The target was an RNA-binding protein from Sphingomonadales, possibly a single domain of it: MRIDKLLFFLRFAKSRTLAQGWAEAGHIRVNGRRVEKASAPIAKGDVITMPIGEAVVTLKLLSLPVRRGPACEAQLCYQLID

The starting binder was an antibody Fv with these heavy and light chains: VH: QVQLQESGAELVRPGASVKLSCKASGYTIAVVPNNWVKQRPGQGLEWIGNIFAGEDEINYNQKFKDKATLTVDKSSNTAYIQLSSPTSEDSAVYYCTRLDNLKFYWGQGTTLTVSA VL: DIQLTQSPALMSASPGEKVTMTCSASSSVTNMYWYQQKPRSSPKPWIYLKGKTVSGVPARFSGSGSGTSYSLTISSMEAEDAATYYCQQLDSGYLTFGGGTKLELK

Computed backbone of the complex, before any changes:
């Protein structure tokens, strides 16, 4: 699954275009490595680190979302790491 | 690990606006929806709405759309509910709750009493 | 809007009896959450997702169901199980609660 689609489906970005910009700007890390392409592959079990507002957020993917559903549905796909 | 600490009990006059708070620890408030729930004495649970600061999204139960205003302060990791023009119908316990690690965590509740 | 209807609203059970209560949804839901609430206490998460019990919940509790029909079962009633139980869904993007089932010790 593409990182830009994932961020859109998980409701971290309001549009796929915004998610693409975040990934291409190098703001996202996957398993500790910076991604620079919006098409970067993402799989179950991956650890994603990204800026949200002034905080840095880390999550582990528990499953891949199948659609952009409500925020509570999206939350079932990941576990936040403090 | 996740803890939701709500503000203390409030006694207000009818019509006097009131703002209740819910401070989160363990995770940033910006990345998950913060839900508010009302329970009148001896009655069931009513969802008021939620706020998802990560997308600037606020959702209200239609019943509470003109009663409640939800906000967050990301820097203090605190969610707020403001109740406009309170009446005796607004006397209740107000809970905040959020989904984390596939389970809902609840604050201890804030009792609001609107004096007649 | 998904409405949740709990049945029965009130029931009694003696120690050792099997207890089953139901939660019906107006349209299909994927997951069901259950809460136990005792007087003067906040609701306590009890069962989540598709019937998983929260840590510390006694093994006599189970949840089951799918689609529009879900249930909470106590295999053998104990006095401490007397409480009000609420079901809750989140599929609509909004949290919806059932009206509750009050379980009393007979």
């Amino acid at each position: 699954m593409r990182i830009d689609k994932l961020l859109f489906f998980l409701r971290f970005a309001k549009s796929r275009t915004l998610a693409q910009g975040w990934a291409e700007a190098g703001h996202i890390r996957v398993n500790g490595r910076r991604v620079e392409k919006a098409s970067a592959p993402i799989a179950k079990g991956d650890v994603i680190t990204m800026p949200i507002g002034e905080a840095v957020v880390t999550l582990k993917l528990l499953s891949l979302p199948v659609r952009r559903g409500p925020a509570c549905e999206a939350q079932l796909c990941y576990q936040l790491i403090d | 690990q996740v803890q939701l600490q709500e503000s203390g009990a409030e006694l207000v006059r009818p019509g006097a606006s009131v703002k209740l708070s819910c401070k989160a620890s363990g995770y940033t408030i910006a990345v998950v929806p913060n839900n508010w729930v009302k329970q009148r004495p001896g009655q069931g649970l009513e969802w008021i709405g939620n706020i998802f600061a990560g997308e600037d999204e606020i959702n209200y139960n239609q019943k509470f759309k003109d009663k409640a205003t939800l906000t967050v302060d990301k820097s203090s990791n605190t969610a707020y509910i403001q109740l406009s023009s309170p009446t005796s119908e607004d006397s209740a316990v107000y809970y905040c709750t959020r989904l984390d690690n596939l389970k809902f965590y609840w604050g201890q509740g804030t009792t609001l009493t609107v004096s007649a | 809007d998904i409405q949740l209807t709990q049945s029965p609203a009130l029931m009694s059970a003696s120690p050792g009896e099997k207890v089953t209560m139901t939660c019906s949804a107006s349209s299909s839901v994927t997951n069901m959450y259950w809460y136990q609430q005792k007087p003067r206490s906040s609701p306590k998460p009890w069962i989540y997702l598709k019937g998983k019990t929260v840590s510390g919940v006694p093994a006599r509790f189970s949840g089951s169901g799918s689609g529009t029909s879900y249930s909470l079962t106590i295999s053998s009633m104990e006095a401490e199980d007397a409480a009000t139980y609420y079901c809750q869904q989140l599929d609509s993007g909004y949290l919806t609660f059932g009206g509750g089932t009050k379980l009393e010790l007979k």

The site centered on the target's helical A71, C72, Q75 and L76 and its strand residues Q79 and L80, covered mainly by heavy CDR-H1 and CDR-H3. To one side, acidic residues of heavy CDR-H2 met the target's R11, K14 and R68. Numbering runs sequentially along each chain, and residues not marked heavy or light belong to the target.

All structures and mutation effects here were inferred from a computer model, not measured. Each design was compared with the template, meaning the best design up to that point.

The first design carried heavy L102F in CDR-H3, which, put simply, was predicted to make the binder stick less tightly. The leucine had rested against L62 and L76. With phenylalanine the model found no dependable pose, so a rigid ring may have been a poor fit there.

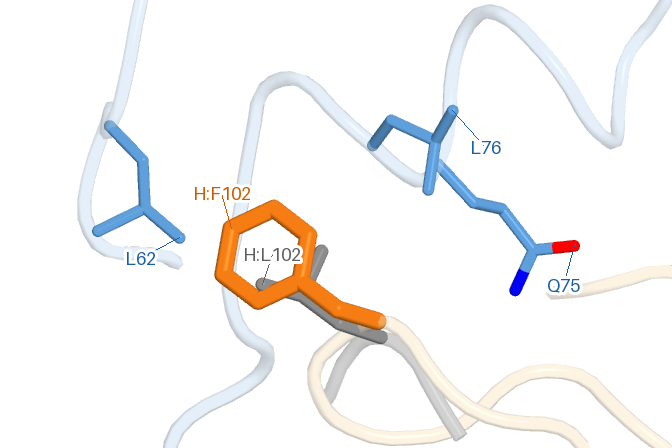
Heavy L102F near target L62, Q75 and L76, with the old side chain gray, the new one orange and the target blue. In every panel, a dashed line is a polar contact in that particular model; the description keeps to bonds found in a majority of the models.

Light L90S, in CDR-L3, appeared detrimental to predicted binding. Leucine had covered C72, and the serine variant could not be placed with confidence. A small polar side chain probably offered too little to the hydrophobic cysteine.

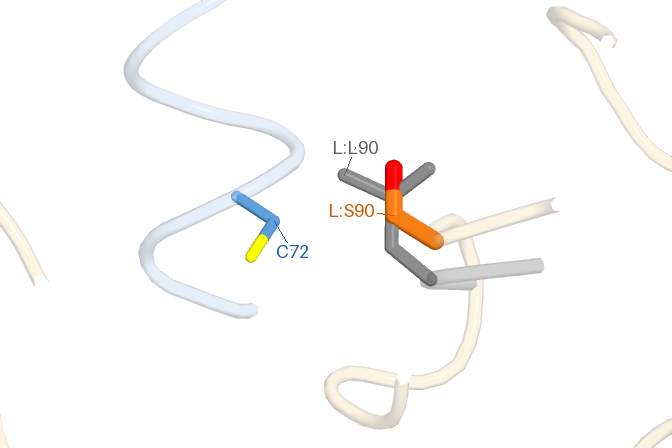
Light L90S beside target C72.

Per the model, heavy L102Q probably boosted affinity. Glutamine kept leucine's contacts with L62 and L76 and added a hydrogen bond to the L76 backbone, while heavy D100 gained one to the L80 backbone. A flexible side chain with an amide tip can pack and hydrogen-bond at once, which may explain the gain. This design became the template.

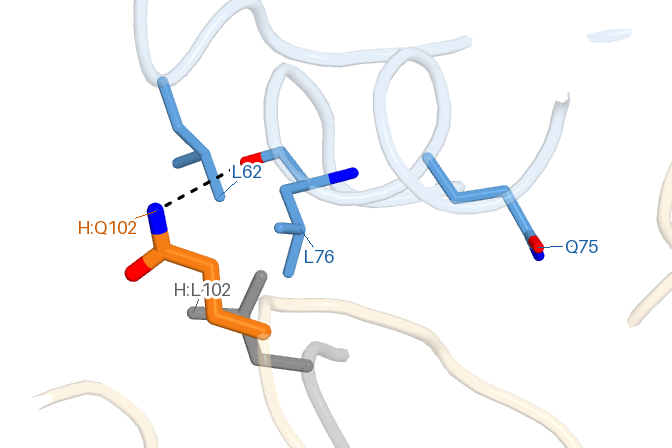
Heavy L102Q with target L62, Q75 and L76.

Heavy V32L, in CDR-H1, made for a worse predicted binder. Valine had touched Q75 and Y78, and leucine kept both while also reaching L80. The contacts did not explain the decline, and valine stayed.

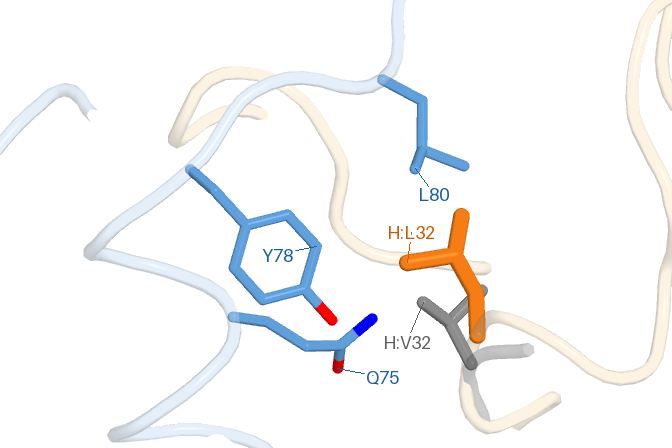
Heavy V32L among target Q75, Y78 and L80.

The next design combined heavy L99F, N101D and Q102E, and their effect on computed binding was strongly negative. The original residues had engaged Q75, L76, Q79 and L62, but the variant had no reliable pose. Extra bulk or the two new negative charges could have been responsible, though no single mutation could be blamed.

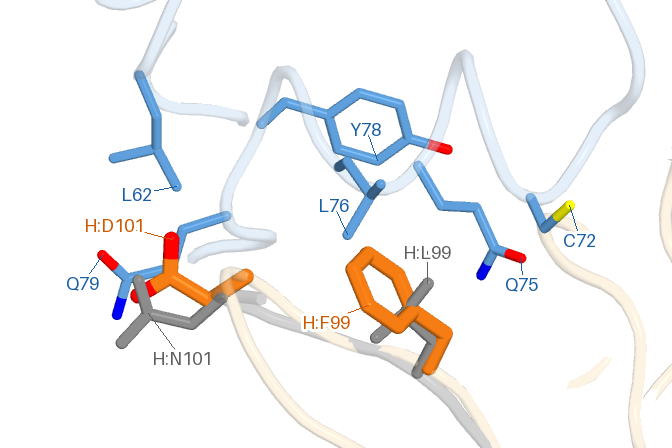
Heavy L99F and N101D, laid onto the template's pose, near target L62, C72, Q75, L76, Y78 and Q79.

For the heavy N101S variant, the interface was predicted to bind worse. Serine traded asparagine's packing against Q79 for a hydrogen bond to it. Meanwhile heavy D100 and Q102 lost their bonds to the target backbone, and heavy Q102 stopped packing against L76, suggesting that the asparagine helped position its neighbors.

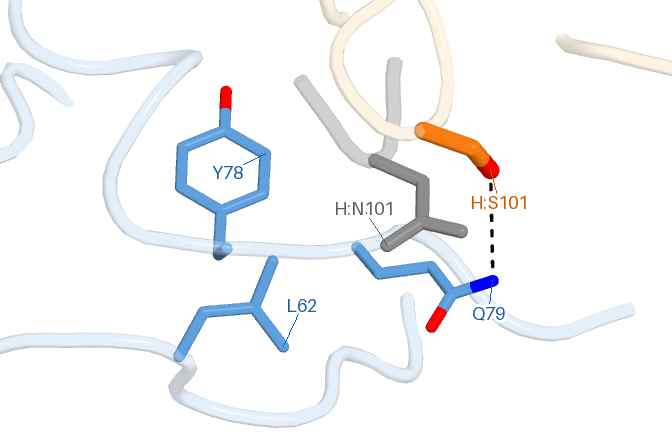
Heavy N101S near target L62, Y78 and Q79.

Heavy F52V, in CDR-H2, was expected to loosen the binder's grip. The ring had lain against A71, which the shorter valine only grazed. The pose shifted, and although heavy P33 picked up C72, packing was lost at A55, L80 and R11. The position seemed to need a longer reach.

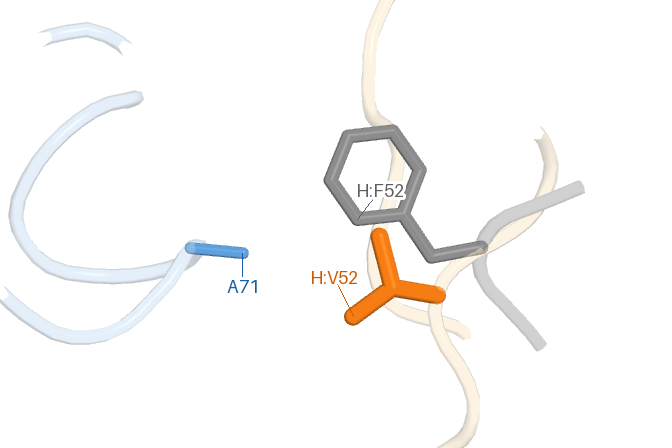
Heavy F52V beside target A71.

Heavy L99I appeared to harm modelled binding. Isoleucine kept the backbone hydrogen bond to Q75 but gave up leucine's packing against Q75 and L76. Other contacts reshuffled, with heavy R98 gaining a salt bridge to D82 and heavy D100 losing its bond to L80. Branching closer to the backbone probably left this side chain the wrong shape for the helix.

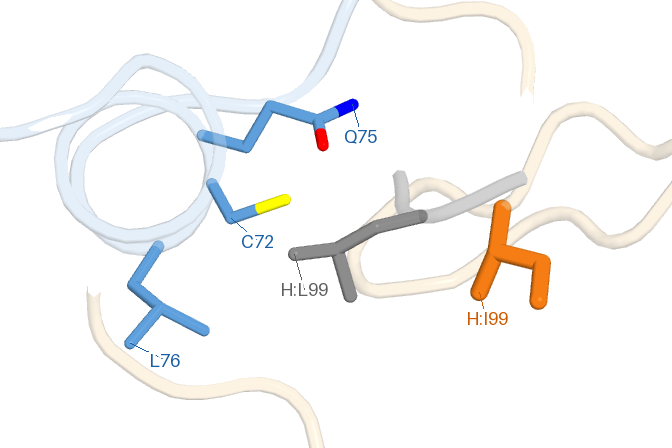
Heavy L99I facing target C72, Q75 and L76.

According to the model, heavy F52Y probably raised affinity. Tyrosine packed against A71 as phenylalanine had, and heavy V31 switched from L80 to I52. Keeping the ring preserved the reach that valine lacked, though the contacts gave no clear reason why a hydroxyl helped. The mutation joined the template.

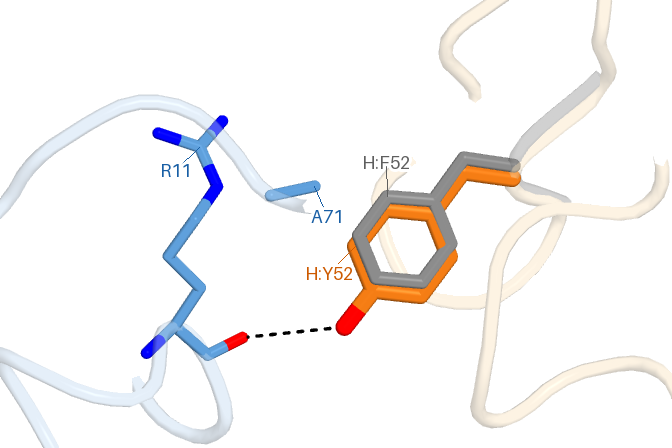
Heavy F52Y with target R11 and A71.

Heavy V32S made for a much worse binder in the prediction. Valine had packed against Q75, whereas serine hardly met it, and heavy Y27 lost contact with L80. With leucine also faring worse, valine's compact, branched shape may have been what suited this loop.

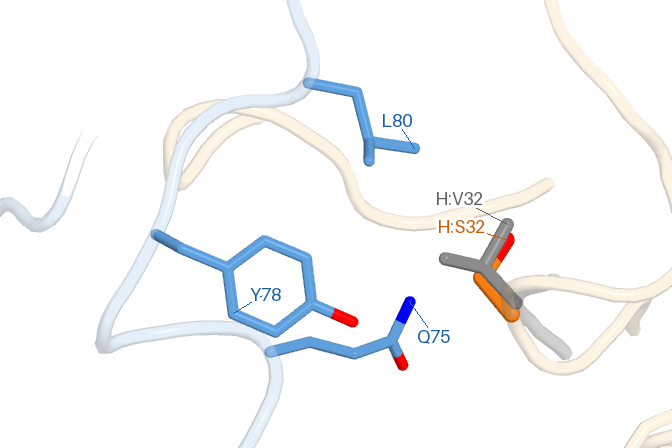
Heavy V32S near target Q75, Y78 and L80.

The predicted effect of light N31M, in CDR-L1, was sharply negative. Both side chains only brushed L76. Elsewhere, heavy E55 and D56 gained contacts with K14 while heavy Y27 lost L80, changes that did little to explain so large a drop.

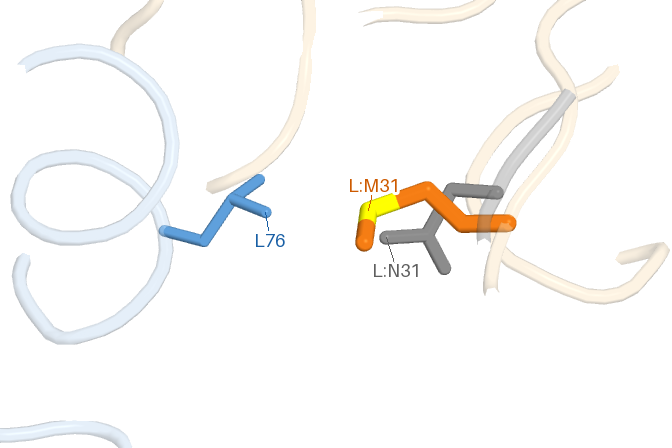
Light N31M near target L76.

Heavy L99I was tried again, now alongside heavy Y52, and the interface was computed to bind worse. This time isoleucine lost both the packing and the backbone hydrogen bond, leaving only a faint touch on Q75. New contacts with D82, L80 and C72 came with losses at Q79 and L80, and leucine was retained.

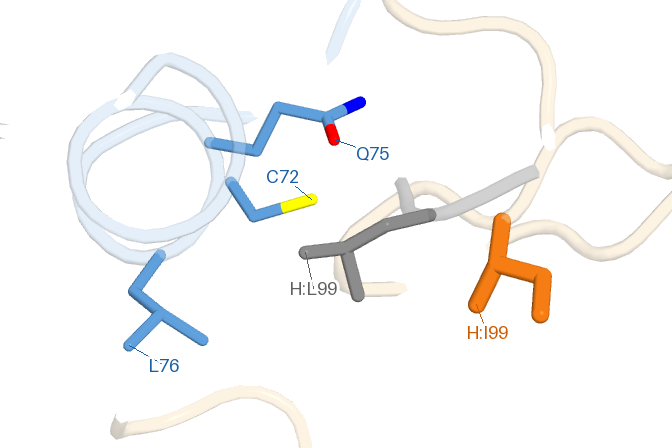
Heavy L99I in the newer template, with target C72, Q75 and L76.

In the model, heavy D100N made the binder stick more tightly. Asparagine kept aspartate's hydrogen bond to the L80 backbone but packed against L80 instead of Q79. Heavy E55 also reached K14 and light L90 reached L76, although heavy Y27 left L80. A neutral amide is easier to bury beside a leucine than a charged group, a plausible reason for the gain. This became the template.

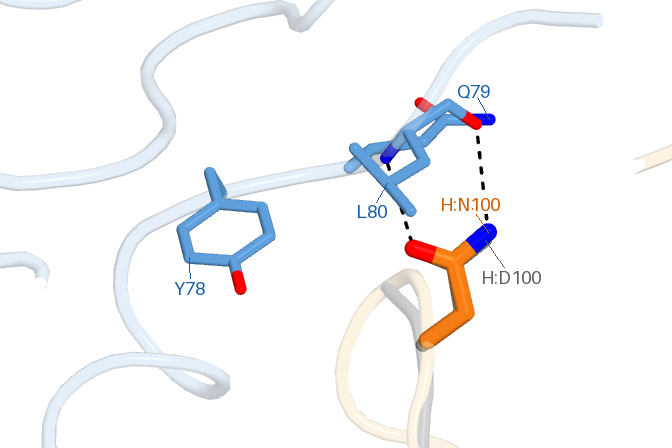
Heavy D100N with target Y78, Q79 and L80.

On that background, heavy V32L appeared highly detrimental to predicted binding. Valine had contacted Y78 and L80, while leucine held only L80. Heavy V31 gained L80, but heavy P33 lost A71, heavy E55 lost K14, and heavy Y52 lost a hydrogen bond it had by then formed to the R11 backbone. The larger side chain may have nudged the surrounding loops.

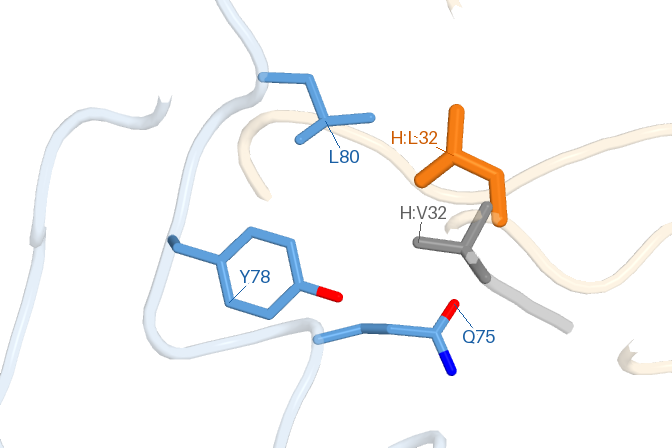
Heavy V32L in the heavy N100 template, with target Q75, Y78 and L80.

Per the model, heavy A30L, heavy P33L and light G93N together probably boosted affinity. Heavy L30 reached I52, where alanine had made no lasting contact. Heavy L33 kept proline's hold on A71, added C72, and replaced packing against Q75 with a backbone hydrogen bond, plausibly because leucine has the backbone NH that proline lacks. Light N93 packed against C72 and hydrogen-bonded to the backbone of A71 and C72, where glycine had only skimmed the surface.

Heavy V31 also gained F12, L80 and a backbone hydrogen bond to Y78, while contacts with V57, K14 and the R11 backbone were lost. The credit could not be divided, and all three mutations entered the template.

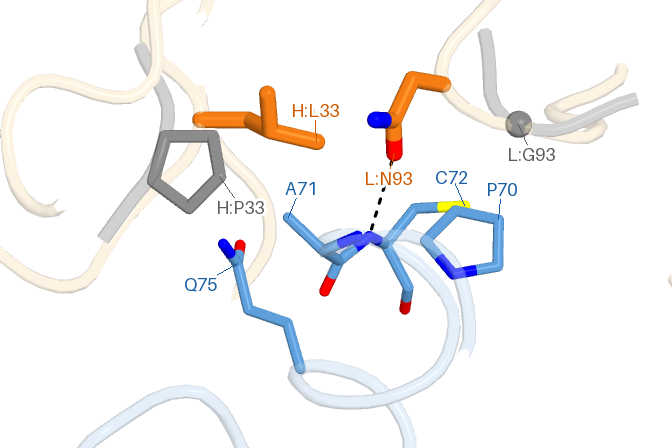
Heavy P33L and light G93N around target P70, A71, C72 and Q75.

With CDR-H1 thus altered, heavy V32L made for a worse predicted binder. Either residue now made only marginal contact with Q75 and L80, and heavy Y27 even regained L80. The contacts left the result unexplained, though a role for valine in shaping the loop remained plausible.

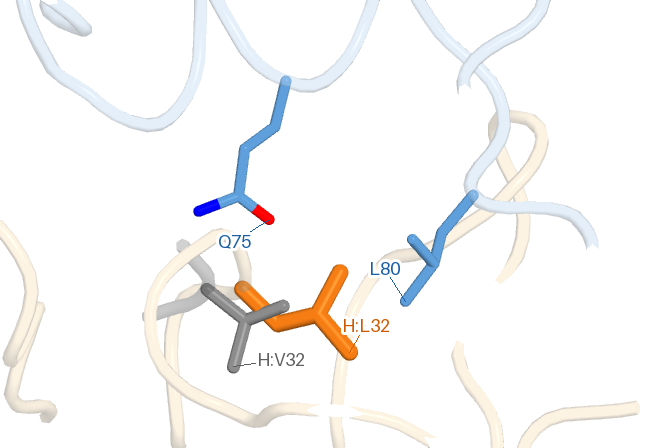
Heavy V32L in the altered CDR-H1, near target Q75 and L80.

The effect of heavy N101T on modelled binding was strongly negative. Threonine still packed against Q79 and added a hydrogen bond to the L80 backbone. However, heavy L33 lost A71 and its bond to Q75, and heavy L99 exchanged L76 for C72. As with serine, a new local bond came with losses elsewhere, suggesting that asparagine supported the wider fit.

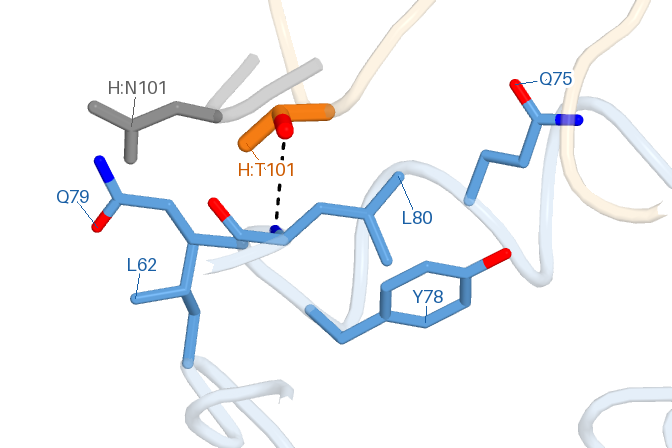
Heavy N101T with target L62, Q75, Y78, Q79 and L80.

The best design overall carried heavy A30L, P33L, F52Y, D100N and L102Q, plus light G93N. It was predicted to bind far better than the starting antibody, with a confidently modelled interface.

Its sequence was: VH: QVQLQESGAELVRPGASVKLSCKASGYTILVVLNNWVKQRPGQGLEWIGNIYAGEDEINYNQKFKDKATLTVDKSSNTAYIQLSSPTSEDSAVYYCTRLNNQKFYWGQGTTLTVSA VL: DIQLTQSPALMSASPGEKVTMTCSASSSVTNMYWYQQKPRSSPKPWIYLKGKTVSGVPARFSGSGSGTSYSLTISSMEAEDAATYYCQQLDSNYLTFGGGTKLELK

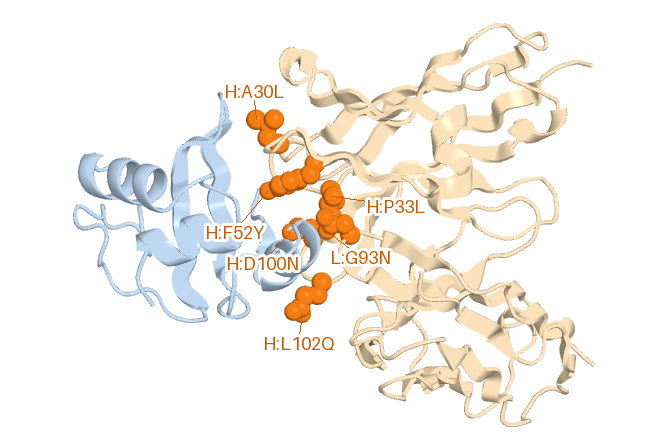
The final complex, with the target pale blue, the binder pale orange and side chains that differ from the start as orange spheres.

The predictions favored hydrophobic cover on the target's helix: leucine at heavy 99 against Q75 and L76, leucine at light 90 against C72, and an aromatic ring, preferably tyrosine, at heavy 52 against A71. They also favored neutral amides in CDR-H3, with heavy N100 and Q102 bonding to the backbone of L80 and L76, and heavy N101 resting on Q79. Heavy L30, heavy L33 and light N93 were favored as a set. Heavy V31 on F12, I52 and L80, and heavy E55 paired with R11 and R68, also carried the modelled interface, though neither was varied.

The predictions argued against leucine or serine in place of heavy V32, serine or threonine at heavy 101, isoleucine at heavy 99, valine at heavy 52, phenylalanine at heavy 102, serine at light 90 and methionine at light 31. The combination of a ring and two new acids in CDR-H3 was also disfavored. An added contact was no guarantee of better predicted binding, especially when neighboring residues lost theirs.